# Mutating a minibinder against Embryo-specific protein 3

The target is Embryo-specific protein 3, from Spermatophyta: MKRLRILTVVAIAFTSLPVQGSSTICSYSVEIETTCAQSAATSDHVSVRFGDSEGNLIIVKHLNNPKPLYAAKGGVRRGGYGGFGRCAIDMFEASGQCMSQRVCYLYLKKVGSDDWRPGWVRVLHRQDGGRVVVPVSYMFYFRTFVPENVWYGFDYCHSKGGGFVPHVVSFNE

We start from this 81-residue minibinder: EPSKLEKLFKQLFQALDDDDDEKAKSLMKQIIEYAEKNGIKMSGVDPSNIDQINEQFFKLQVEAEGNPAFQAELQAALLAL

In silico complex, binder last:
């Protein structure tokens, strides 16, 4: 005759553990060389934007509180409030969403008319959620006076086109 | 004691700071040759073309990701700048 099936709905609530991929805030350092060229230093505000090919992005709208590093050349530090002295290497902290791939684009924005000639910019992966990781660095070579009030930099994410040449780009806010 | 790669990178960036394009080209060529001797595939870049330096840096870093021993040396050299 008919088997009575008691539907035991075992609601296994998958307690969704928090996704720990960015459970962990990732910590990056942005290291910026300002060249020794005449008029290379700036007192203007500088922003940085960098990310990977998977849509992960970090923006620092005002690079402030630099930790001055000695330049390998000459060792001259031009400390001032906000950094960016001639011949200086400045380190800034940037924390946020973890990159899931290599950092493959970086743009700088300088606001104002005080000329600036950055040299290289390096992004270093420092920590995943307070865990120190083996450092991985991503290097971008500017060595030119940057245009004012625009995002200027590189996009290597697809290895083709003019992304290896520094260029101006507009981003929607 | 600095590695050969660390010494080459320091000299390269000094030449770039000095706007000495001929010396920078020579040093970048030496870095590419060193990387190739260590099994890094650098095909498709022109080591004598300073205008391609960002492509050369990027390709070096990408290709090094597949070679743990070279990656460690490269990252130590970059951290020492």
């Amino acid at each position: 005759m008919k088997r009575l099936r008691i539907l035991t709905v075992v609601a296994i609530a998958f307690t969704s553990l928090p996704v720990q991929g960015s459970s962990t805030i990732c910590s990056y350092s942005v290291e910026i060389e300002t060249t020794c060229a005449q008029s290379a230093a700036t007192s203007d505000h500088v922003s940085v934007r960098f990310g990977d090919s998977e849509g992960n992005l970090i923006i620092v709208k005002h690079l402030n509180n630099p930790k001055p590093l000695y330049a390998a050349k000459g060792g001259v530090r031009r400390g001032g409030y906000g950094g960016f002295g001639r011949c200086a290497i400045d380190m800034f902290e940037a924390s946020g969403q973890c990159m899931s791939q290599r950092v493959c684009y970086l743009y700088l924005k300088k606001v104002g008319s005080d000329d600036w000639r950055p040299g290289w910019v390096r992004v270093l992966h420092r920590q995943d959620g307070g865990r120190v990781v083996v450092p991985v660095s991503y290097m971008f070579y500017f060595r030119t006076f940057v245009p004012e009030n625009v995002w200027y930099g590189f996009d290597y994410c697809h290895s083709k086109g003019g992304g290896f040449v520094p260029h101006v780009v507009s981003f929607n806010e | 004691e600095p590695s050969k790669l660390e010494k080459l990178f320091k000299q390269l960036f000094q030449a770039l700071d000095d706007d000495d394009d001929e010396k920078a080209k020579s040093l970048m060529k030496q870095i590419i040759e060193y990387a190739e001797k260590n099994g890094i595939k650098m095909s498709g870049v022109d080591p004598s073309n300073i205008d391609q330096i960002n492509e050369q840096f990027f390709k070096l870093q990408v290709e090094a990701e597949g070679n743990p021993a070279f990656q460690a040396e490269l990252q130590a050299a970059l951290l020492a700048l």

Every structure and outcome here comes from computation, with nothing measured by experiment.

1. Against the incumbent, our starting binder, D17W+F58T is predicted to lose on binding. The binder's D17, in helix 1, forms a salt bridge with target R143 but lies near the like-charged E33. Tryptophan instead spreads over target E33, C36, Y70 and C87 through I89. In helix 3, threonine keeps phenylalanine's target partners, Y156 and F164, and hydrogen-bonds to Y156. The binder shifts, and we cannot blame either mutation alone.

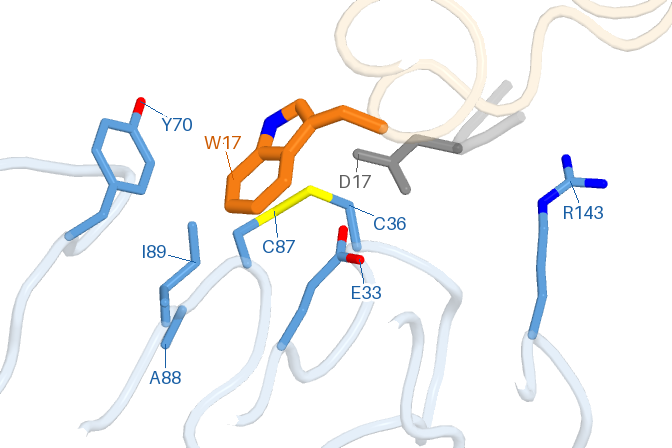
D17W beside target E33, Y70, C87 and R143, with the old side chain gray, the new one orange and target residues blue. Each close-up shows one of several predicted models, with close polar atoms joined by dashes; the text counts only contacts that most of the models share.

2. For the Q61R+L78F variant, the interface is predicted to bind far worse. The binder's Q61 rests on target Y138 and hydrogen-bonds to the M139 backbone, while the backbone of binder L78, in helix 4, bonds to target R122. The larger replacements may not fit, but the variant cannot be placed reliably, so its contacts are unknown.

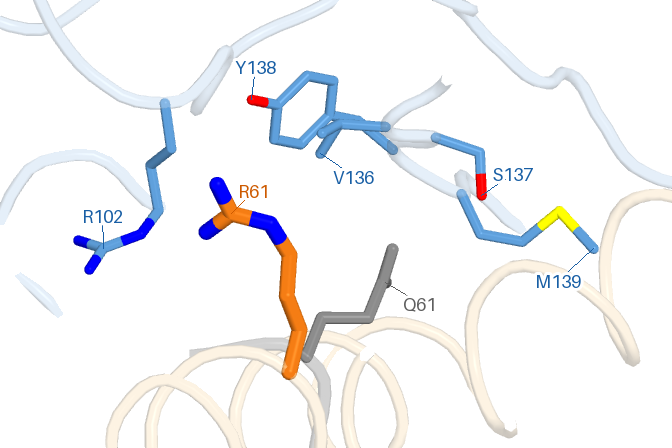
Q61R laid onto the earlier pose, near target Y138 and M139.

3. The V62N+L79A variant is expected to bind less avidly than the incumbent. Binder position 62, previously without a lasting contact, gains a hydrogen bond to target Y138. In helix 4, alanine gives up leucine's packing against target P135 and only grazes R122. Perhaps the lost nonpolar contact outweighs the new bond.

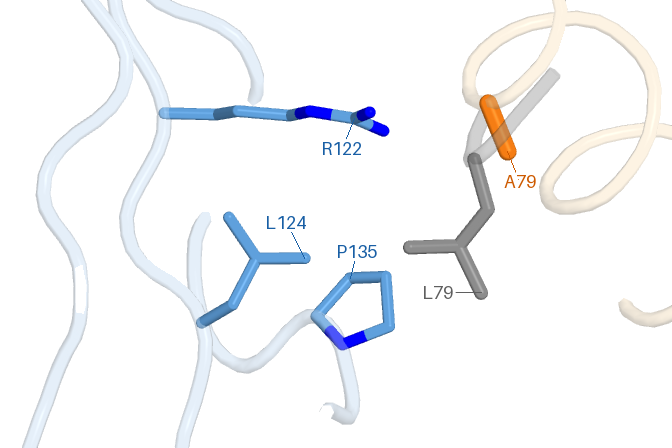
L79A with target R122, L124 and P135.

4. When L16M+D19G is applied, predicted binding weakens. The binder's L16 lies against target Y141 and R143, and methionine keeps only Y141. Glycine in the following loop removes a salt bridge to target R117, and binder F13 also loses target W120. Any of these losses could matter.

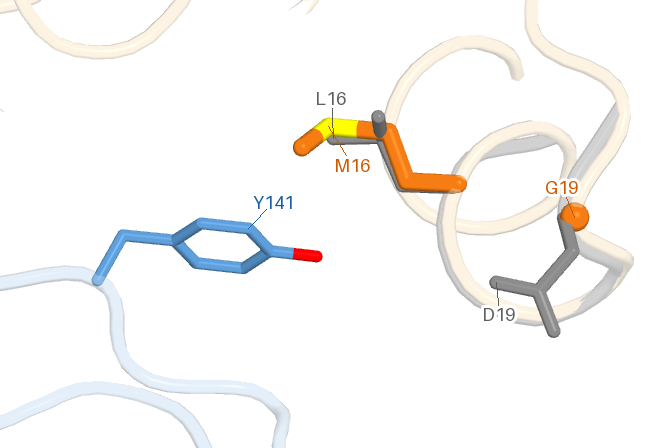
L16M+D19G near target Y141, with the old binder laid onto the new pose.

5. It seems from the prediction that E65W binds less strongly than the incumbent. This helix 3 glutamate forms a salt bridge with target R102, whereas tryptophan leans on R102 and Y138. Since it is the only mutation, we can infer that pairing with the arginine's charge is worth more than covering it.

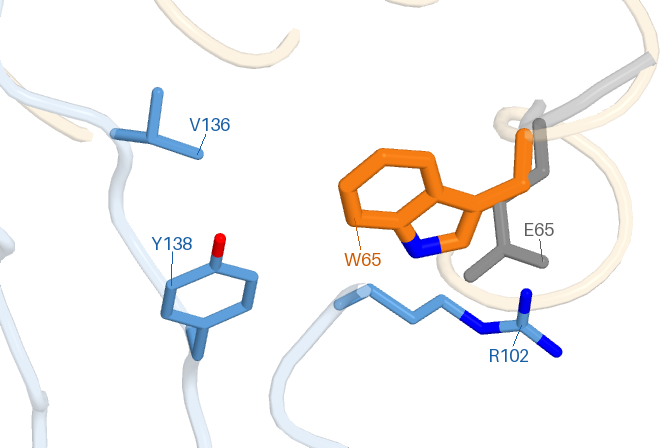
E65W near target R102 and Y138, with the old binder laid onto the new pose.

6. The F58K+L78R variant shows far poorer predicted binding, and no trustworthy pose emerges. Lysine replaces the ring that met target Y156 and F164, and arginine brings positive charge where the binder's backbone bonded to target R122. Lost aromatic packing and charge repulsion are both plausible causes.

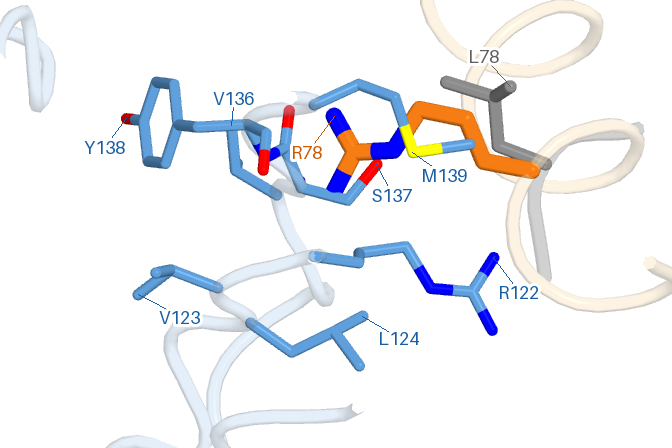
L78R laid onto the earlier pose, near target R122, L124 and S137.

7. Against the incumbent, D17E+D18E is predicted to tie. The binder's E17 trades the salt bridge with target R143 for packing on T35 and C36 and a bond to the C36 backbone, yet remains near the target's negative E33. These changes may cancel. Binder position 18 makes no stable contact with either side chain.

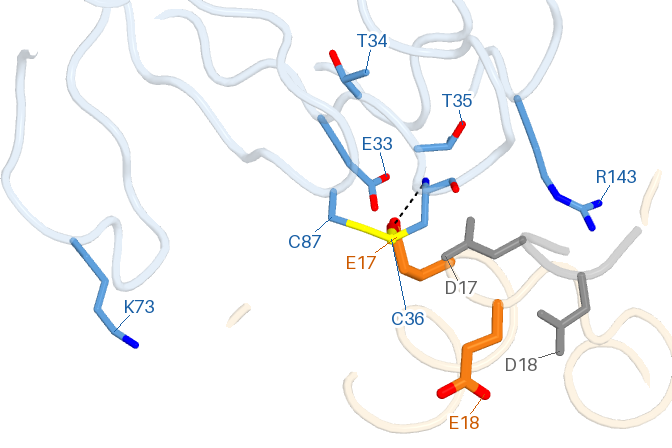
D17E+D18E with target E33, T35, C36 and R143.

8. For L16W+D18E, the modelled interface binds about the same. Tryptophan keeps leucine's target partners, Y141 and R143, and adds a hydrogen bond to Y141, while binder E18 again finds no regular partner. There appears to be room for a larger residue, but no clear reward.

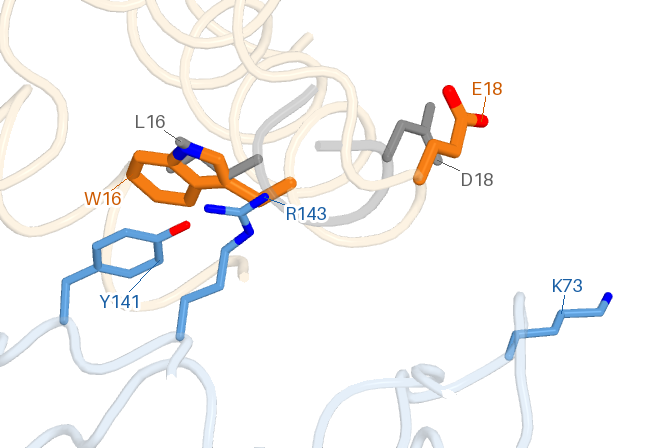
L16W+D18E with target K73, Y141 and R143.

9. The E55D variant is expected to bind about as well as the incumbent. Shortening this helix 3 side chain exchanges packing against target F164 for hydrogen bonding to Y156, apparently an even trade.

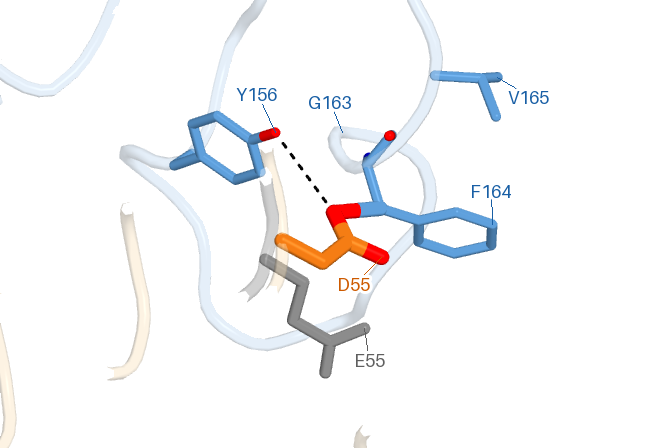
E55D with target Y156 and F164.

10. When F57K is applied, predicted binding weakens sharply. The binder's F57, in helix 3, only brushes target Y141, and the variant has no dependable pose, so the contacts do not explain a loss this large. The ring may support the binder's fold, or a charge may be costly here.

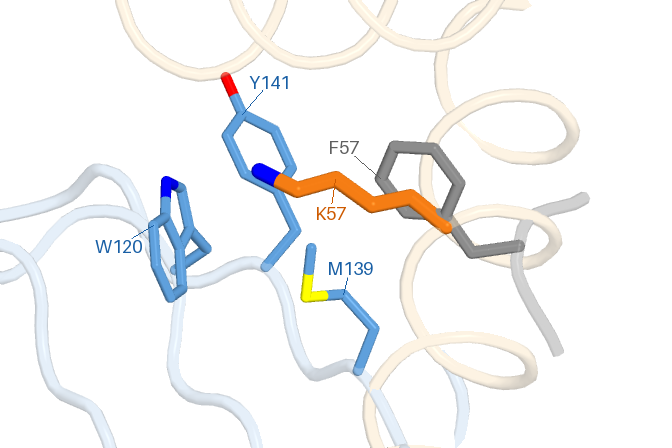
F57K laid onto the earlier pose, near target W120, M139 and Y141.

11. It seems from the model that N54K+L81Y binds less strongly than the incumbent. The binder's N54 nestles among target Y141, F154 and Y156, hydrogen-bonding to Y156 and the Y141 backbone. In a shifted pose, lysine touches target Y141 and F142 and bonds to the F142 backbone. The binder's last residue goes from glancing contacts to resting on target W120. I suspect the loss of asparagine's network, though it is not tested alone.

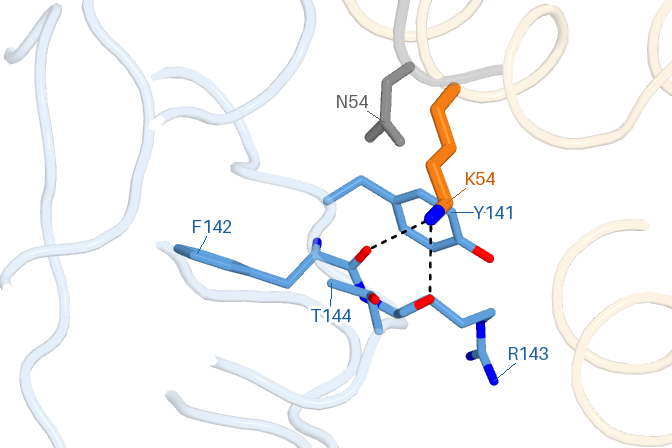
N54K near target Y141 and F142, with the old binder laid onto the new pose.

12. The F57K+V62T variant shows far poorer computed binding. Neither original residue makes much contact with the target, and the new complex is too uncertain to interpret. F57K does similar damage alone, so it is probably sufficient here.

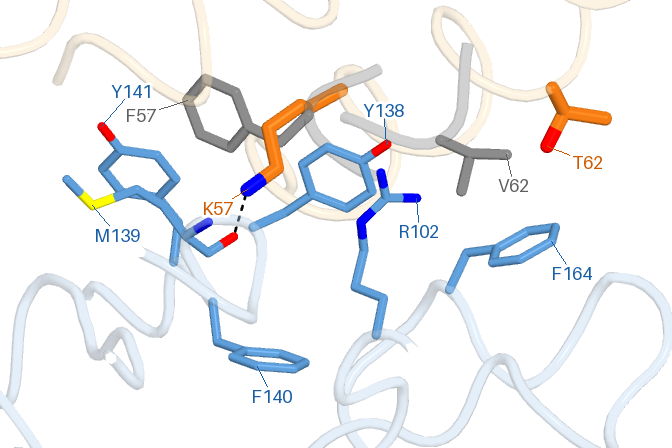
F57K+V62T with target Y138, M139 and Y141.

13. Against the incumbent, E55P is expected to tie. Proline touches target F164 just as glutamate does. Although proline often disrupts helices, it seems tolerated here, and the negative charge seems dispensable.

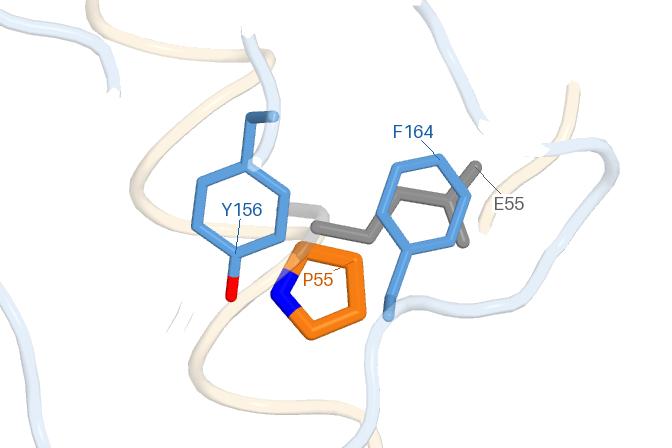
E55P with target Y156 and F164.

14. For D17H+V62E, the interface is predicted to bind better, and this variant replaces the starting design as incumbent. Histidine gives up the salt bridge to target R143, but hydrogen-bonds to E33 and the C87 backbone while packing against E33, Y70, C87 and I89. The binder's E62 gains a bond to target Y138 that valine could not make, and the pose moves. Replacing repulsion with a hydrogen bond at target E33 plausibly helps, but we cannot divide the credit.

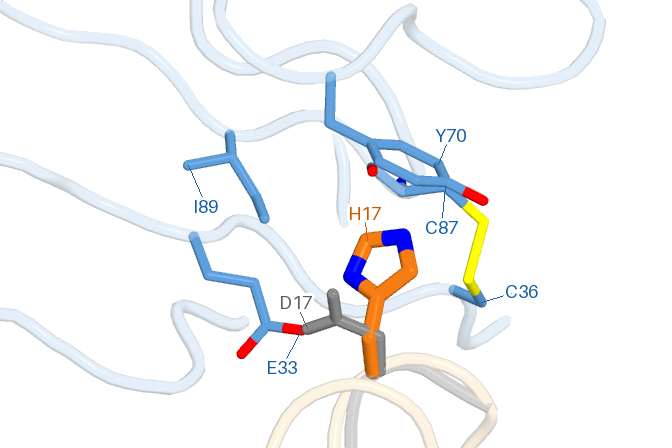
D17H near target E33, Y70, C87 and I89, with the old binder laid onto the new pose.

15. The F13M+H17V variant is predicted to bind less avidly than the new incumbent. In helix 1, methionine keeps phenylalanine's contact with target M139 and adds W120, while binder N54 gains packing on target Y156. Valine, however, touches only target E33. Losing histidine's hydrogen bonds and broader packing may outweigh those gains.

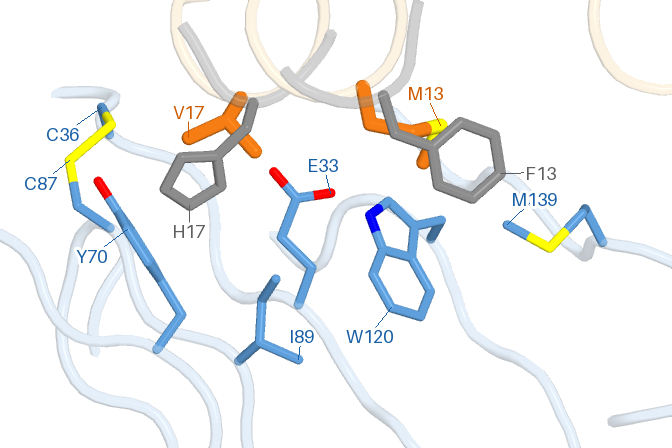
F13M+H17V with target E33, C87, W120 and M139.

16. When E55D+F58Y is applied, binding is expected to weaken. Aspartate keeps target F164, touches G162 and bonds to the backbone of G163 and F164. Tyrosine retains phenylalanine's aromatic neighbors, loses target K160 and bonds to the S159 backbone. As the binder shifts, its Q61 and Q75 gain contacts, but its H17 loses target I89 and its L79 loses target V133. E55D was neutral in the starting design, which casts suspicion on F58Y without isolating it. Notice that new hydrogen bonds need not improve a design.

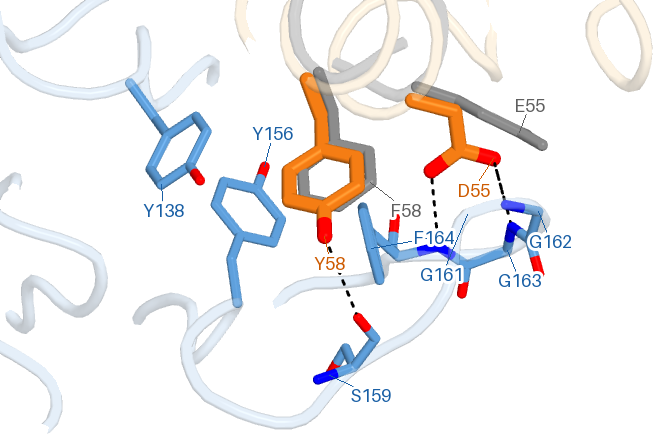
E55D+F58Y with target Y138, Y156, S159, G163 and F164.

17. It seems from the prediction that F57H binds more strongly than the incumbent, so we keep it. In the incumbent, the binder's F57 rests on target M139. Histidine retains that contact and adds both packing and a hydrogen bond with target Y141. The pose adjusts: binder F13, L16 and N54 gain target Y141, R143 and Y156 respectively, while contacts with target I89 and V133 disappear. Unlike lysine, tried in the starting design, histidine offers polarity in a flat, mostly uncharged ring, which may explain the difference.

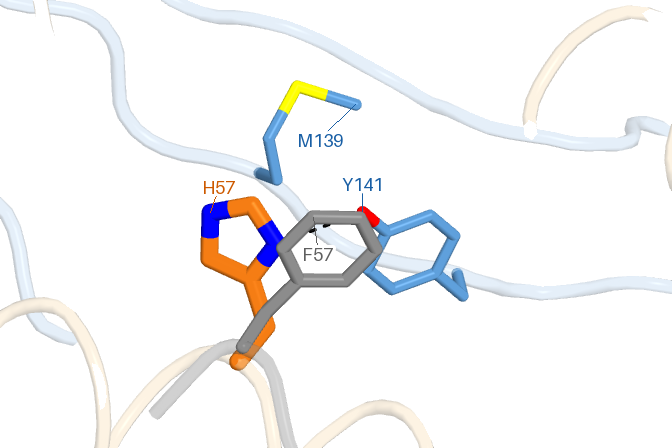
F57H with target M139 and Y141.

Our best design therefore carries D17H+F57H+V62E. Its interface is modelled with confidence, and it is predicted to bind far better than the start.

Here is its sequence: EPSKLEKLFKQLFQALHDDDDEKAKSLMKQIIEYAEKNGIKMSGVDPSNIDQINEQHFKLQEEAEGNPAFQAELQAALLAL

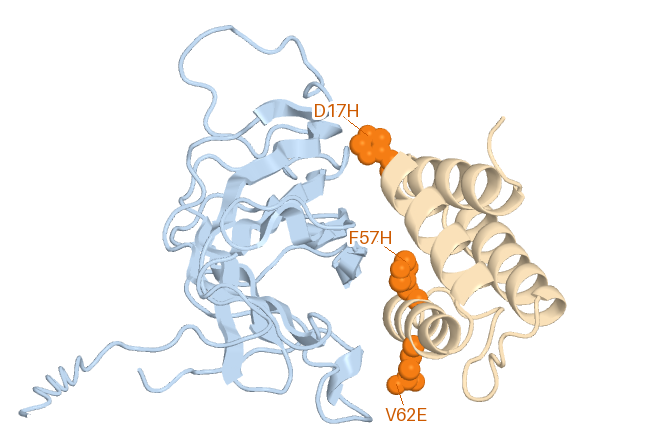
The final complex, with the target pale blue, the binder pale orange and the side chains of D17H+F57H+V62E as orange spheres.

So what does this target want? The predictions favor a helix 3 that meets the target's aromatic residues with rings and well-placed polar groups. The clearest evidence is for binder H57, against target M139 and Y141. Nearby, paired mutations support keeping binder N54 for its bonds to target Y141 and Y156, binder F58 against target Y156 and F164, and binder Q61, which ends up bonded to the target's S137 backbone. Glutamate at binder position 62 is favored only as part of a pair, and is not among the final interface contacts.

In helix 1, the predictions favor large nonpolar side chains at positions 13 and 16, around target Y141, and a histidine at 17 that can hydrogen-bond to target E33. Elsewhere, acidic binder residues meet target arginines: E65 pairs with R102, D19 with R117 and R143, and D21 with R143. In helix 4, the favored leucines at 78 and 79 sit by target R122 and P135.

Binder positions 18 and 55 appear tolerant. The predictions argue against lysine at 57 and against trading the charge at 65 for bulk. With less certainty, because the mutations come in pairs, they also discourage positive charges at 54, 58, 61 and 78, and trimming the side chains at 19 and 79.